# Fitting a minibinder to a mixed aromatic and charged surface

This site on the cytochrome c oxidase assembly factor 1 homolog from Bdelloidea posed a problem of mixed chemistry. Aromatic rings lay among glutamates, lysines and arginines, so a binder had to cover greasy surface without stranding charged groups away from water or a partner.

Target sequence: MAFKFAVIGSSMVLVGYTTYKFMLKPNPKIYTEKPFFDEALLLTRGYKPITEKLVEPIQPLKIDTSNEFNNLTLLGAQIQIPIRGAQRSGIVYCYATRDSLDDEWHVDKLEFKSNNQPNRYLFYDRSLRRVPTPFEQEFLDYKKELEEKKAKESMTSSTTPAPV

Starting minibinder, 82 residues: SRLQRIAEGLNAEAEEIARNSPILQQYVEYGPNGVLVLRMTDEEQQRHFANPGDDPDFKKYFFELREILQTIEEVLEEIEAQ

Modelled complex:
Amino acid sequence: MAFKFAVIGSSMVLVGYTTYKFMLKPNPKIYTEKPFFDEALLLTRGYKPITEKLVEPIQPLKIDTSNEFNNLTLLGAQIQIPIRGAQRSGIVYCYATRDSLDDEWHVDKLEFKSNNQPNRYLFYDRSLRRVPTPFEQEFLDYKKELEEKKAKESMTSSTTPAPV
Amino acid sequence: SRLQRIAEGLNAEAEEIARNSPILQQYVEYGPNGVLVLRMTDEEQQRHFANPGDDPDFKKYFFELREILQTIEEVLEEIEAQ
Repeated sequence: MAFKFAVIGSSMVLVGYTTYKFMLKPNPKIYTEKPFFDEALLLTRGYKPITEKLVEPIQPLKIDTSNEFNNLTLLGAQIQIPIRGAQRSGIVYCYATRDSLDDEWHVDKLEFKSNNQPNRYLFYDRSLRRVPTPFEQEFLDYKKELEEKKAKESMTSSTTPAPV
Repeated sequence: SRLQRIAEGLNAEAEEIARNSPILQQYVEYGPNGVLVLRMTDEEQQRHFANPGDDPDFKKYFFELREILQTIEEVLEEIEAQ
């Protein structure tokens, strides 16, 4: 009796609250069309400890615009980007800024949390970018020479066109 | 070989980076092939990131070391592929 009325009243409040949140949710495109979204994905796909754990290909999932972490102001943004690999999923926490409305957006920090582990860790910080060491550069040069050699070998293996 | 020289040079650079960080010195050790290895859990990383104590450049050296150690792994994989 009184219990049934309380349950009905609670359901009506819950439905109203849910409808309000849904109707006021921003479009996920406000985040995914920004340059920092593509930059964050590029940096994540280039970070071997994440790509080895999740296994390529790494694909973004829909951003939950009702998530209170997600915020976009005129000069700053922070978003959770759910990602999925071939074997595992996780969340990239992206922090981005621009110096003025006329300047380009840049990713400042990226953090990652795998869905199967409780800890979140920083894997990119723009203020800590550096030039390669001499031996890092020497290995980069080696890889470039190797790719040029493979490209050259590929061109010499092309088939001769059929005669007319 | 060129790749062996590169691996040895990277390992020496990794040792120098670790020497610059009192925190990293606590977590580095040599693997069976004489190559430096960083034995730090995600929990330990988070704790030291939050409070680096007397090691104000810890984050900088941590990322440098991680990148060099990953490059060493790539060099060793390339040697095995030959």

Helices 1 and 4 of the binder shared the target helix bearing Phe135, Glu136, Phe139 and Tyr142, while helix 3 met the target strand around Tyr121 and Leu122. Every structure and every verdict on binding here came from prediction, not measurement.

## 1. Q4R

The Q4R variant's predicted binding paralleled that of the starting design, which remained the current lead. Neither glutamine nor arginine at this helix 1 position held a steady contact with the target. Elsewhere, binder Lys59 picked up target Leu128, to no evident benefit.

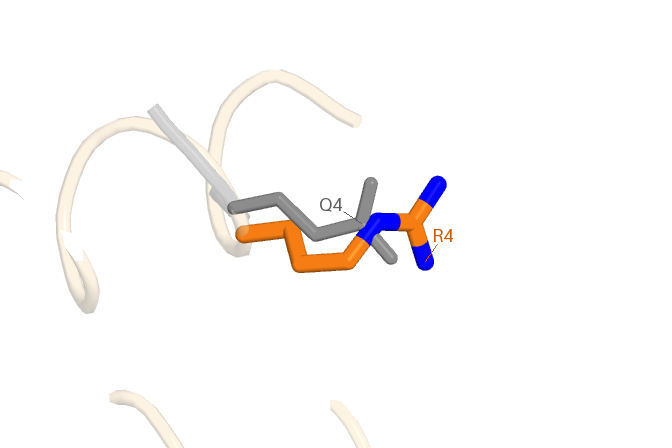
Q4R, with no target residue near enough to draw; close-ups show old side chains in gray, new ones in orange and target residues in blue. Only one of the repeated predictions is pictured each time, with dashes for its possible hydrogen bonds; the text counts only contacts that most of the models share.

## 2. G9Y

With G9Y, predicted binding worsened sharply. Gly9 in helix 1 had only grazed target Phe135, and the variant could not be placed reliably on the target. There may have been too little room there for a tyrosine ring.

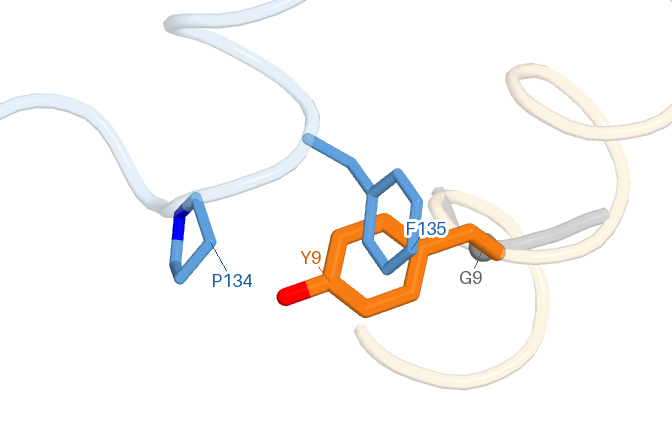
G9Y laid onto the earlier design's pose, beside target Pro134 and Phe135.

## 3. G9P and Q70S

Introduced together, G9P and Q70S severely impaired predicted binding. Gly9 had bordered target Phe135, and Gln70 in helix 4 had rested on target Pro49; afterwards no dependable complex emerged. Proline could have disrupted helix 1, and serine could have fallen short of Pro49, but the effects were not separated.

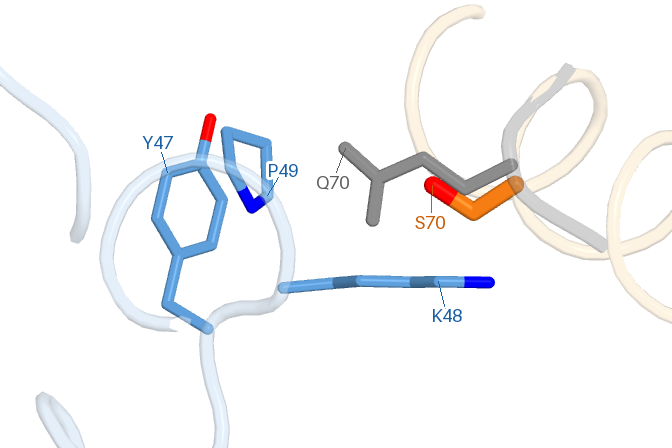
Q70S laid onto the earlier design's pose, with target Tyr47, Lys48 and Pro49.

## 4. E64G

The E64G variant outperformed the current lead in predicted binding and replaced it. Glu64 in helix 4 had leaned against target Arg130, whereas Gly64 hydrogen-bonded to that arginine through its backbone. Removing the long side chain probably let Arg130 approach the main chain.

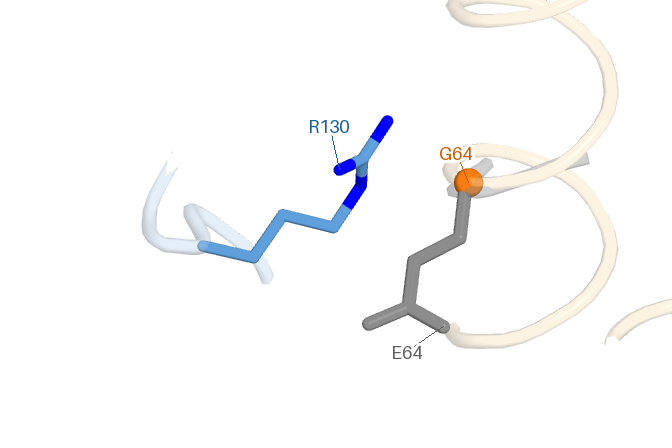
E64G beside target Arg130.

## 5. L3F and K60R

For L3F with K60R, computed binding fell steeply. Leu3 in helix 1 had nestled against target Phe139 and Tyr142, while Lys60 in helix 4 only brushed target Leu128. The variant had no trustworthy placement. Crowding by the rigid phenyl ring was a plausible cause, though neither substitution was tested alone.

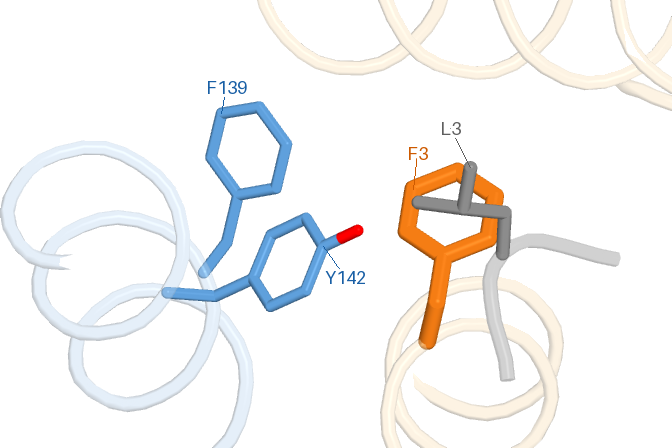
L3F with target Phe139 and Tyr142.

## 6. T71W

Placed in helix 4, T71W impaired predicted binding. Thr71 had contacted target Phe139. Tryptophan kept that contact, spread onto target Glu136 and Leu140, and hydrogen-bonded to Glu136. The added contacts did not explain the decline, although accommodating so large a ring may have carried a cost.

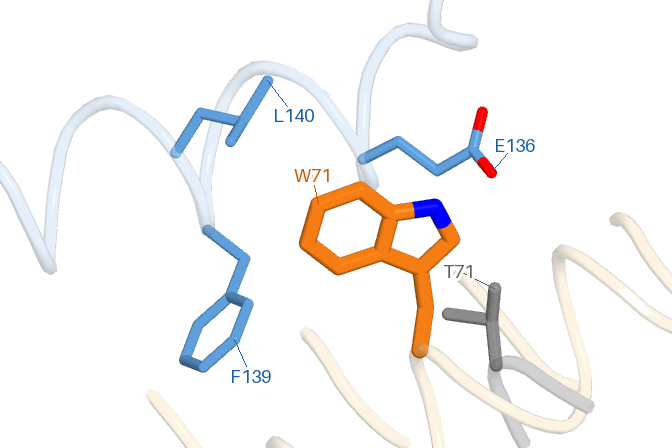
T71W among target Glu136, Phe139 and Leu140.

## 7. F49M

The F49M variant's modelled binding surpassed the current lead's, and the substitution was kept alongside E64G. Phe49 in helix 3 had lain against target Leu122, which methionine scarcely reached. Nearby, binder Asp42 and Gln45 gained contacts with target Asn119 and Tyr121 respectively, and binder Gln46 hydrogen-bonded to Asn119. Gln45 lost its hydrogen bond to the Leu122 backbone, and binder Arg66 left target Tyr47. The flexible methionine perhaps let helix 3 settle differently along the strand.

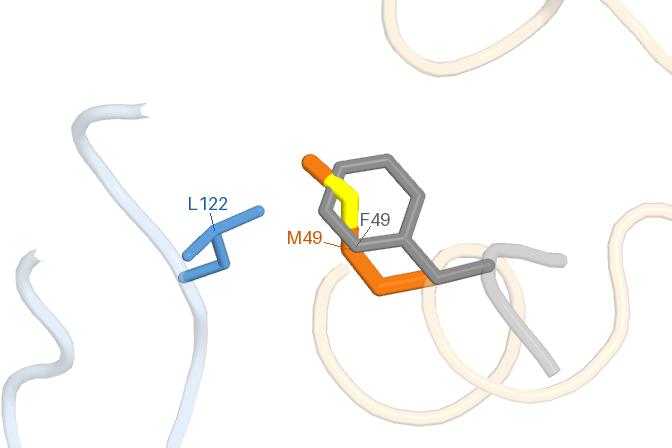
F49M beside target Leu122.

## 8. L10H and G64A

When L10H was combined with G64A, predicted binding deteriorated greatly. Leu10 in helix 1 had covered target Phe135 and Glu136, and the Gly64 backbone had bonded to target Arg130. No reliable arrangement remained. A polar imidazole may have suited the Phe135 surface poorly, but alanine's share of the loss was unknown.

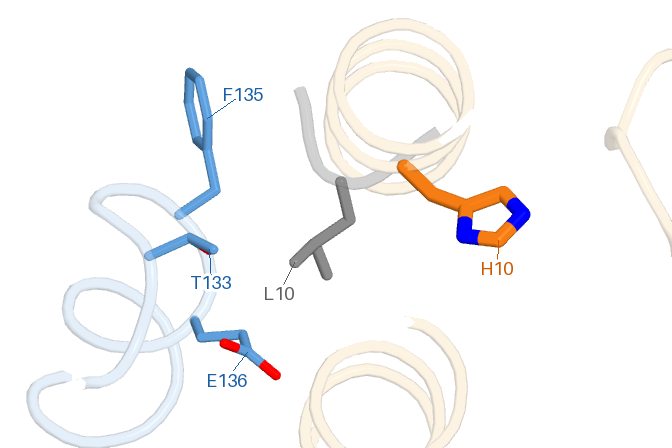
L10H laid onto the earlier design's pose, with target Thr133, Phe135 and Glu136.

## 9. V28T

In the binder's first strand, V28T badly weakened predicted binding. Val28 had no steady target contact, yet the variant could not be docked with confidence. The interface offered no explanation; exchanging a methyl for a hydroxyl may have disturbed the binder's own fold.

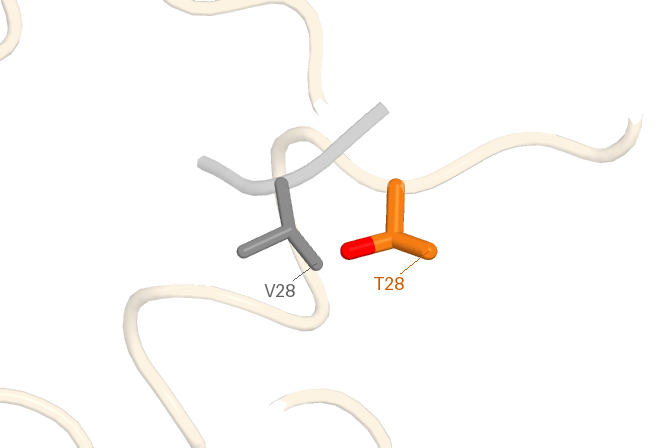
V28T, with no target residue close enough to be drawn.

## 10. G64S and I68N

The variant with G64S and I68N outperformed the current lead in predicted binding, and both helix 4 substitutions were carried forward. Ser64 kept the backbone hydrogen bond to target Arg130 and added a side-chain hydrogen bond and packing. Ile68 had simply abutted target Glu136, whereas Asn68 hydrogen-bonded to it through both backbone and side chain.

Binder Arg66 also gained a hydrogen bond to target Tyr47, and binder Thr71 reached Glu136, while binder Glu78 lost its hydrogen bond to target Tyr142. Short polar side chains appeared to suit this charged patch, though the gain belonged to the pair.

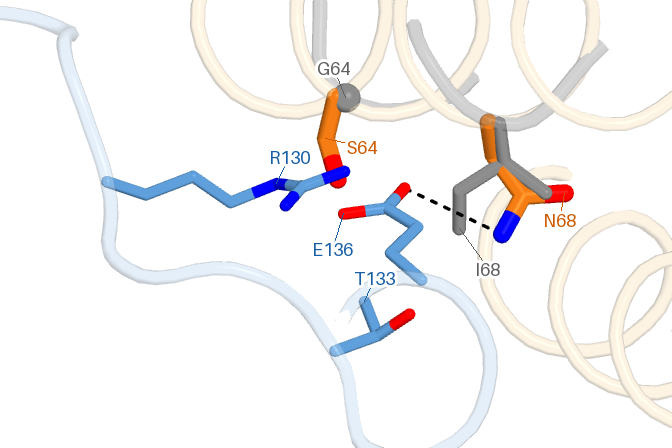
I68N and G64S with target Arg130, Thr133 and Glu136.

## 11. E78L

With E78L, computed binding held about level, and the current lead stayed. Glu78, late in helix 4, had lain against target Tyr142, and leucine contacted target Phe139 instead. One aromatic neighbour was apparently worth about as much as the other.

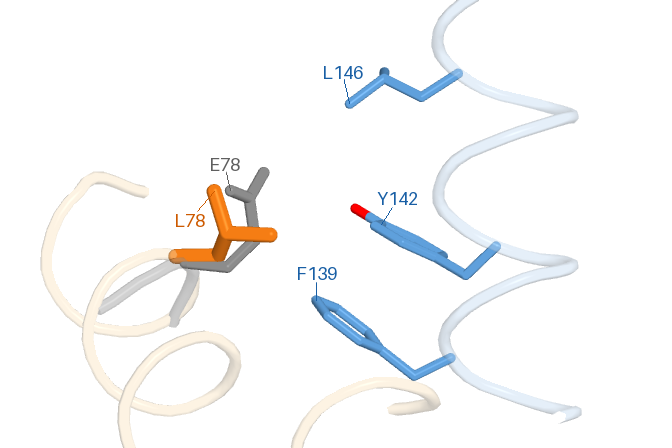
E78L with target Phe139, Tyr142 and Leu146.

## 12. L3V and E78F

Introduced together, L3V and E78F had little effect on predicted binding and were not kept. The shorter Val3 retained target Tyr142 but lost Phe139, while Phe78 kept Tyr142 and added target Leu146. Binder Arg2 gained a salt bridge to target Glu138, and binder Met49 closed on target Leu122. Binder Glu73 lost its salt bridge to target Lys48, and binder Gln82 its hydrogen bond to Tyr142. Gains and losses may have cancelled.

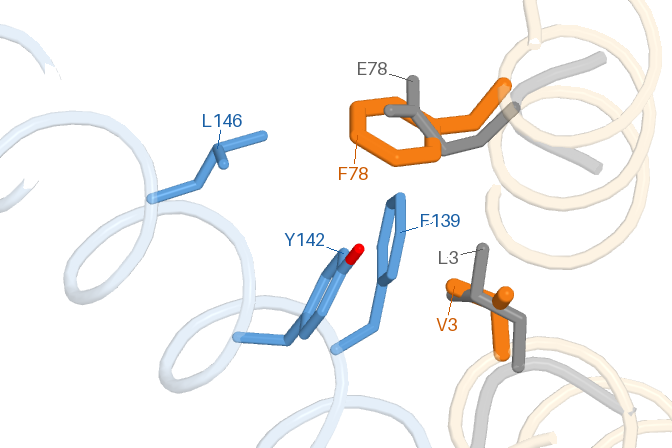
E78F and L3V with target Phe139, Tyr142 and Leu146.

## 13. F63E

The F63E variant's predicted binding fell far below the current lead's. Phe63 in helix 4 had sat against target Leu122, Phe123, Tyr124 and Leu128, and with glutamate no convincing complex formed. The substitution probably both removed the ring's packing and presented a charge to a hydrophobic patch.

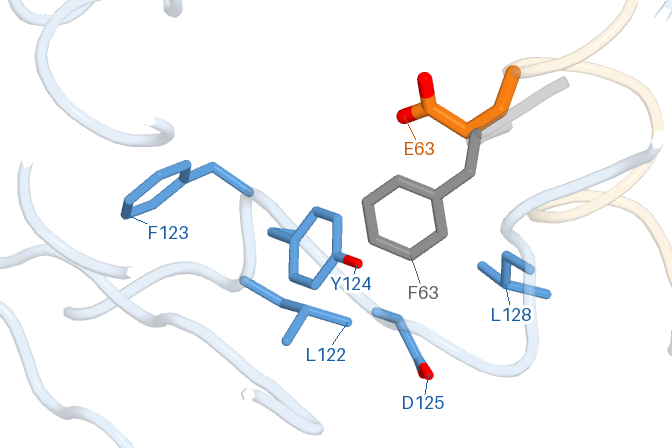
F63E with target Leu122, Phe123, Tyr124, Asp125 and Leu128.

## 14. R2M and N68Q

For R2M with N68Q, modelled binding worsened. Met2 in helix 1 preserved arginine's contact with target Tyr142 but not its salt bridge to target Glu145. Gln68, one methylene longer than asparagine, touched target Glu136 without the hydrogen bonds. Binder Arg66 lost its bond to target Tyr47, and binder Thr71 left target Glu136 and Phe139, although binder Gln45 regained its bond to the backbone of target Leu122. Lost polar pairing at either substituted position could have been responsible.

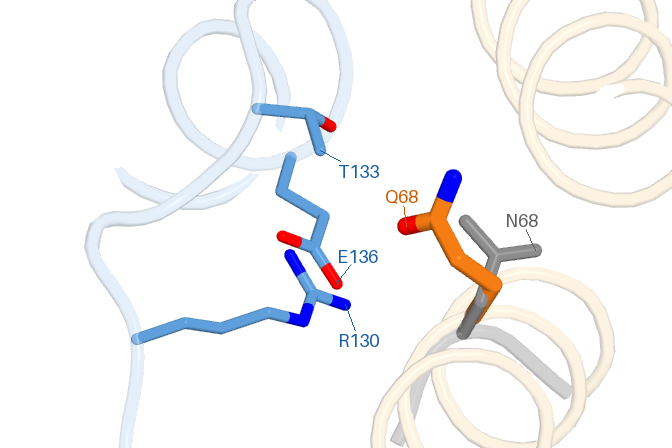
N68Q with target Arg130, Thr133 and Glu136.

## 15. R66L

Introduced into helix 4, R66L impaired predicted binding. Arg66 had hydrogen-bonded to target Tyr47 and lain along target Pro49; leucine only rested against Tyr47. Binder Asp42 also lost target Asn119, and binder Gln70 lost its hydrogen bond to the backbone of target Gly46. Arginine's reach and polar tip seemed to matter here.

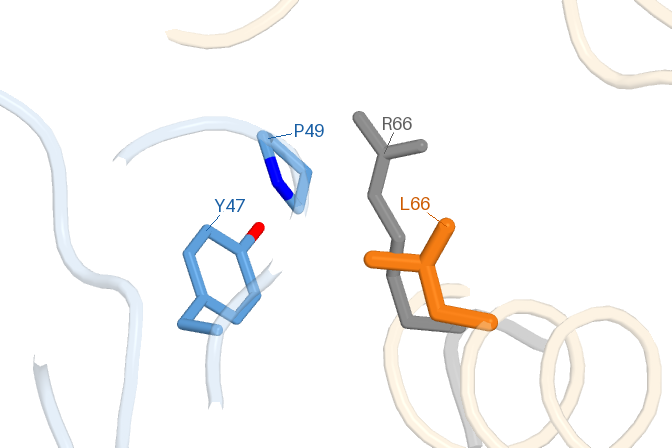
R66L with target Tyr47 and Pro49.

## 16. S64Q

The S64Q variant underperformed the current lead in predicted binding. Glutamine retained the backbone hydrogen bond and packing with target Arg130 but lost serine's side-chain hydrogen bond. Together with the earlier gain on removing glutamate, this suggested that long side chains fitted poorly here.

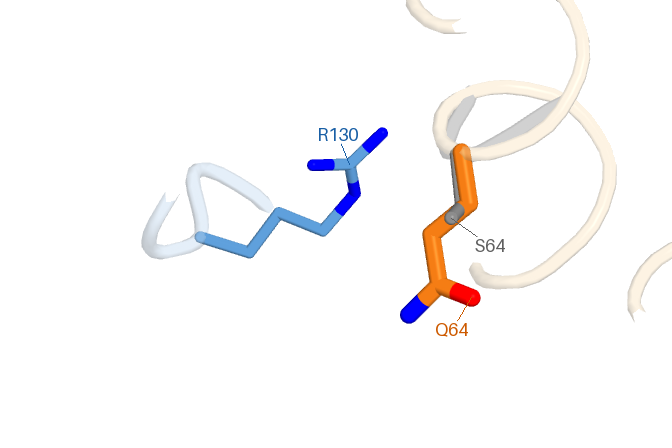
S64Q beside target Arg130.

## 17. M49L

With M49L, predicted binding worsened dramatically. Both side chains only skimmed target Leu122, so the direct contact did not account for it. Binder Asp42, Phe63 and Gln70 lost packing with target Asn119, Tyr124 and Lys48 respectively, while binder Gln46 and Lys59 gained target Tyr121 and Leu128. The branched leucine may have shifted how the binder sat.

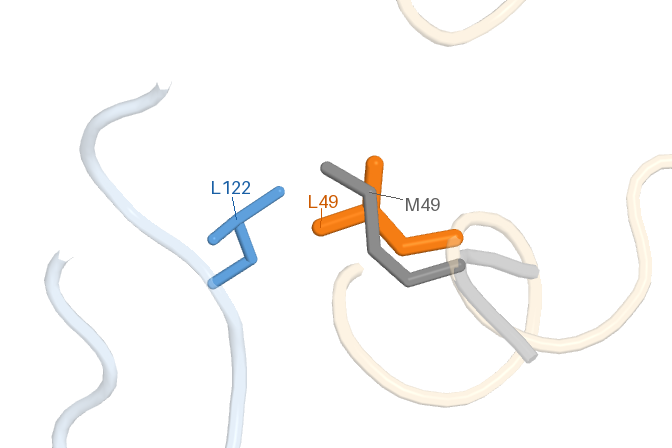
M49L beside target Leu122.

## The final lead

Design 10 was the best overall, differing from the start by F49M, E64S and I68N. Its predicted binding was far better than the starting design's, and its interface was modelled with confidence.

Final sequence: SRLQRIAEGLNAEAEEIARNSPILQQYVEYGPNGVLVLRMTDEEQQRHMANPGDDPDFKKYFFSLRENLQTIEEVLEEIEAQ

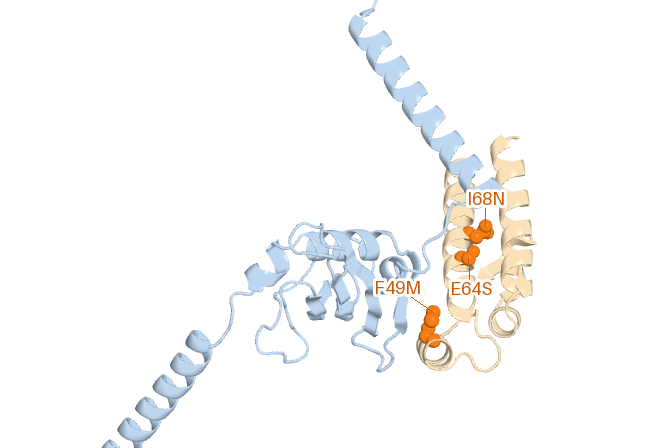
The final complex, with the target in pale blue, the binder in pale orange and the side chains of F49M, E64S and I68N as orange spheres.

## What this target asked of a binder

The predictions favored short hydrogen-bonding side chains facing target Arg130 and Glu136, as in the binder's Ser64 and Asn68 pair. Alongside them, they favored a hydrophobic ring at binder position 63 for the patch around target Phe123, and arginine at 66 for target Tyr47. At binder position 49, methionine was preferred to phenylalanine and strongly to leucine, apparently for indirect reasons.

In the final model, binder Leu3, Ile6, Leu10, Thr71 and Val75 covered the target's aromatic helix, edged by salt bridges from binder Arg2, Arg5 and Glu74. Binder positions 4 and 78 tolerated the substitutions tried.

The predictions disfavored bulky rings at binder positions 9 and 71, a negative charge at 63, long side chains at 64, and threonine in place of Val28, even though that valine made no steady contact with the target.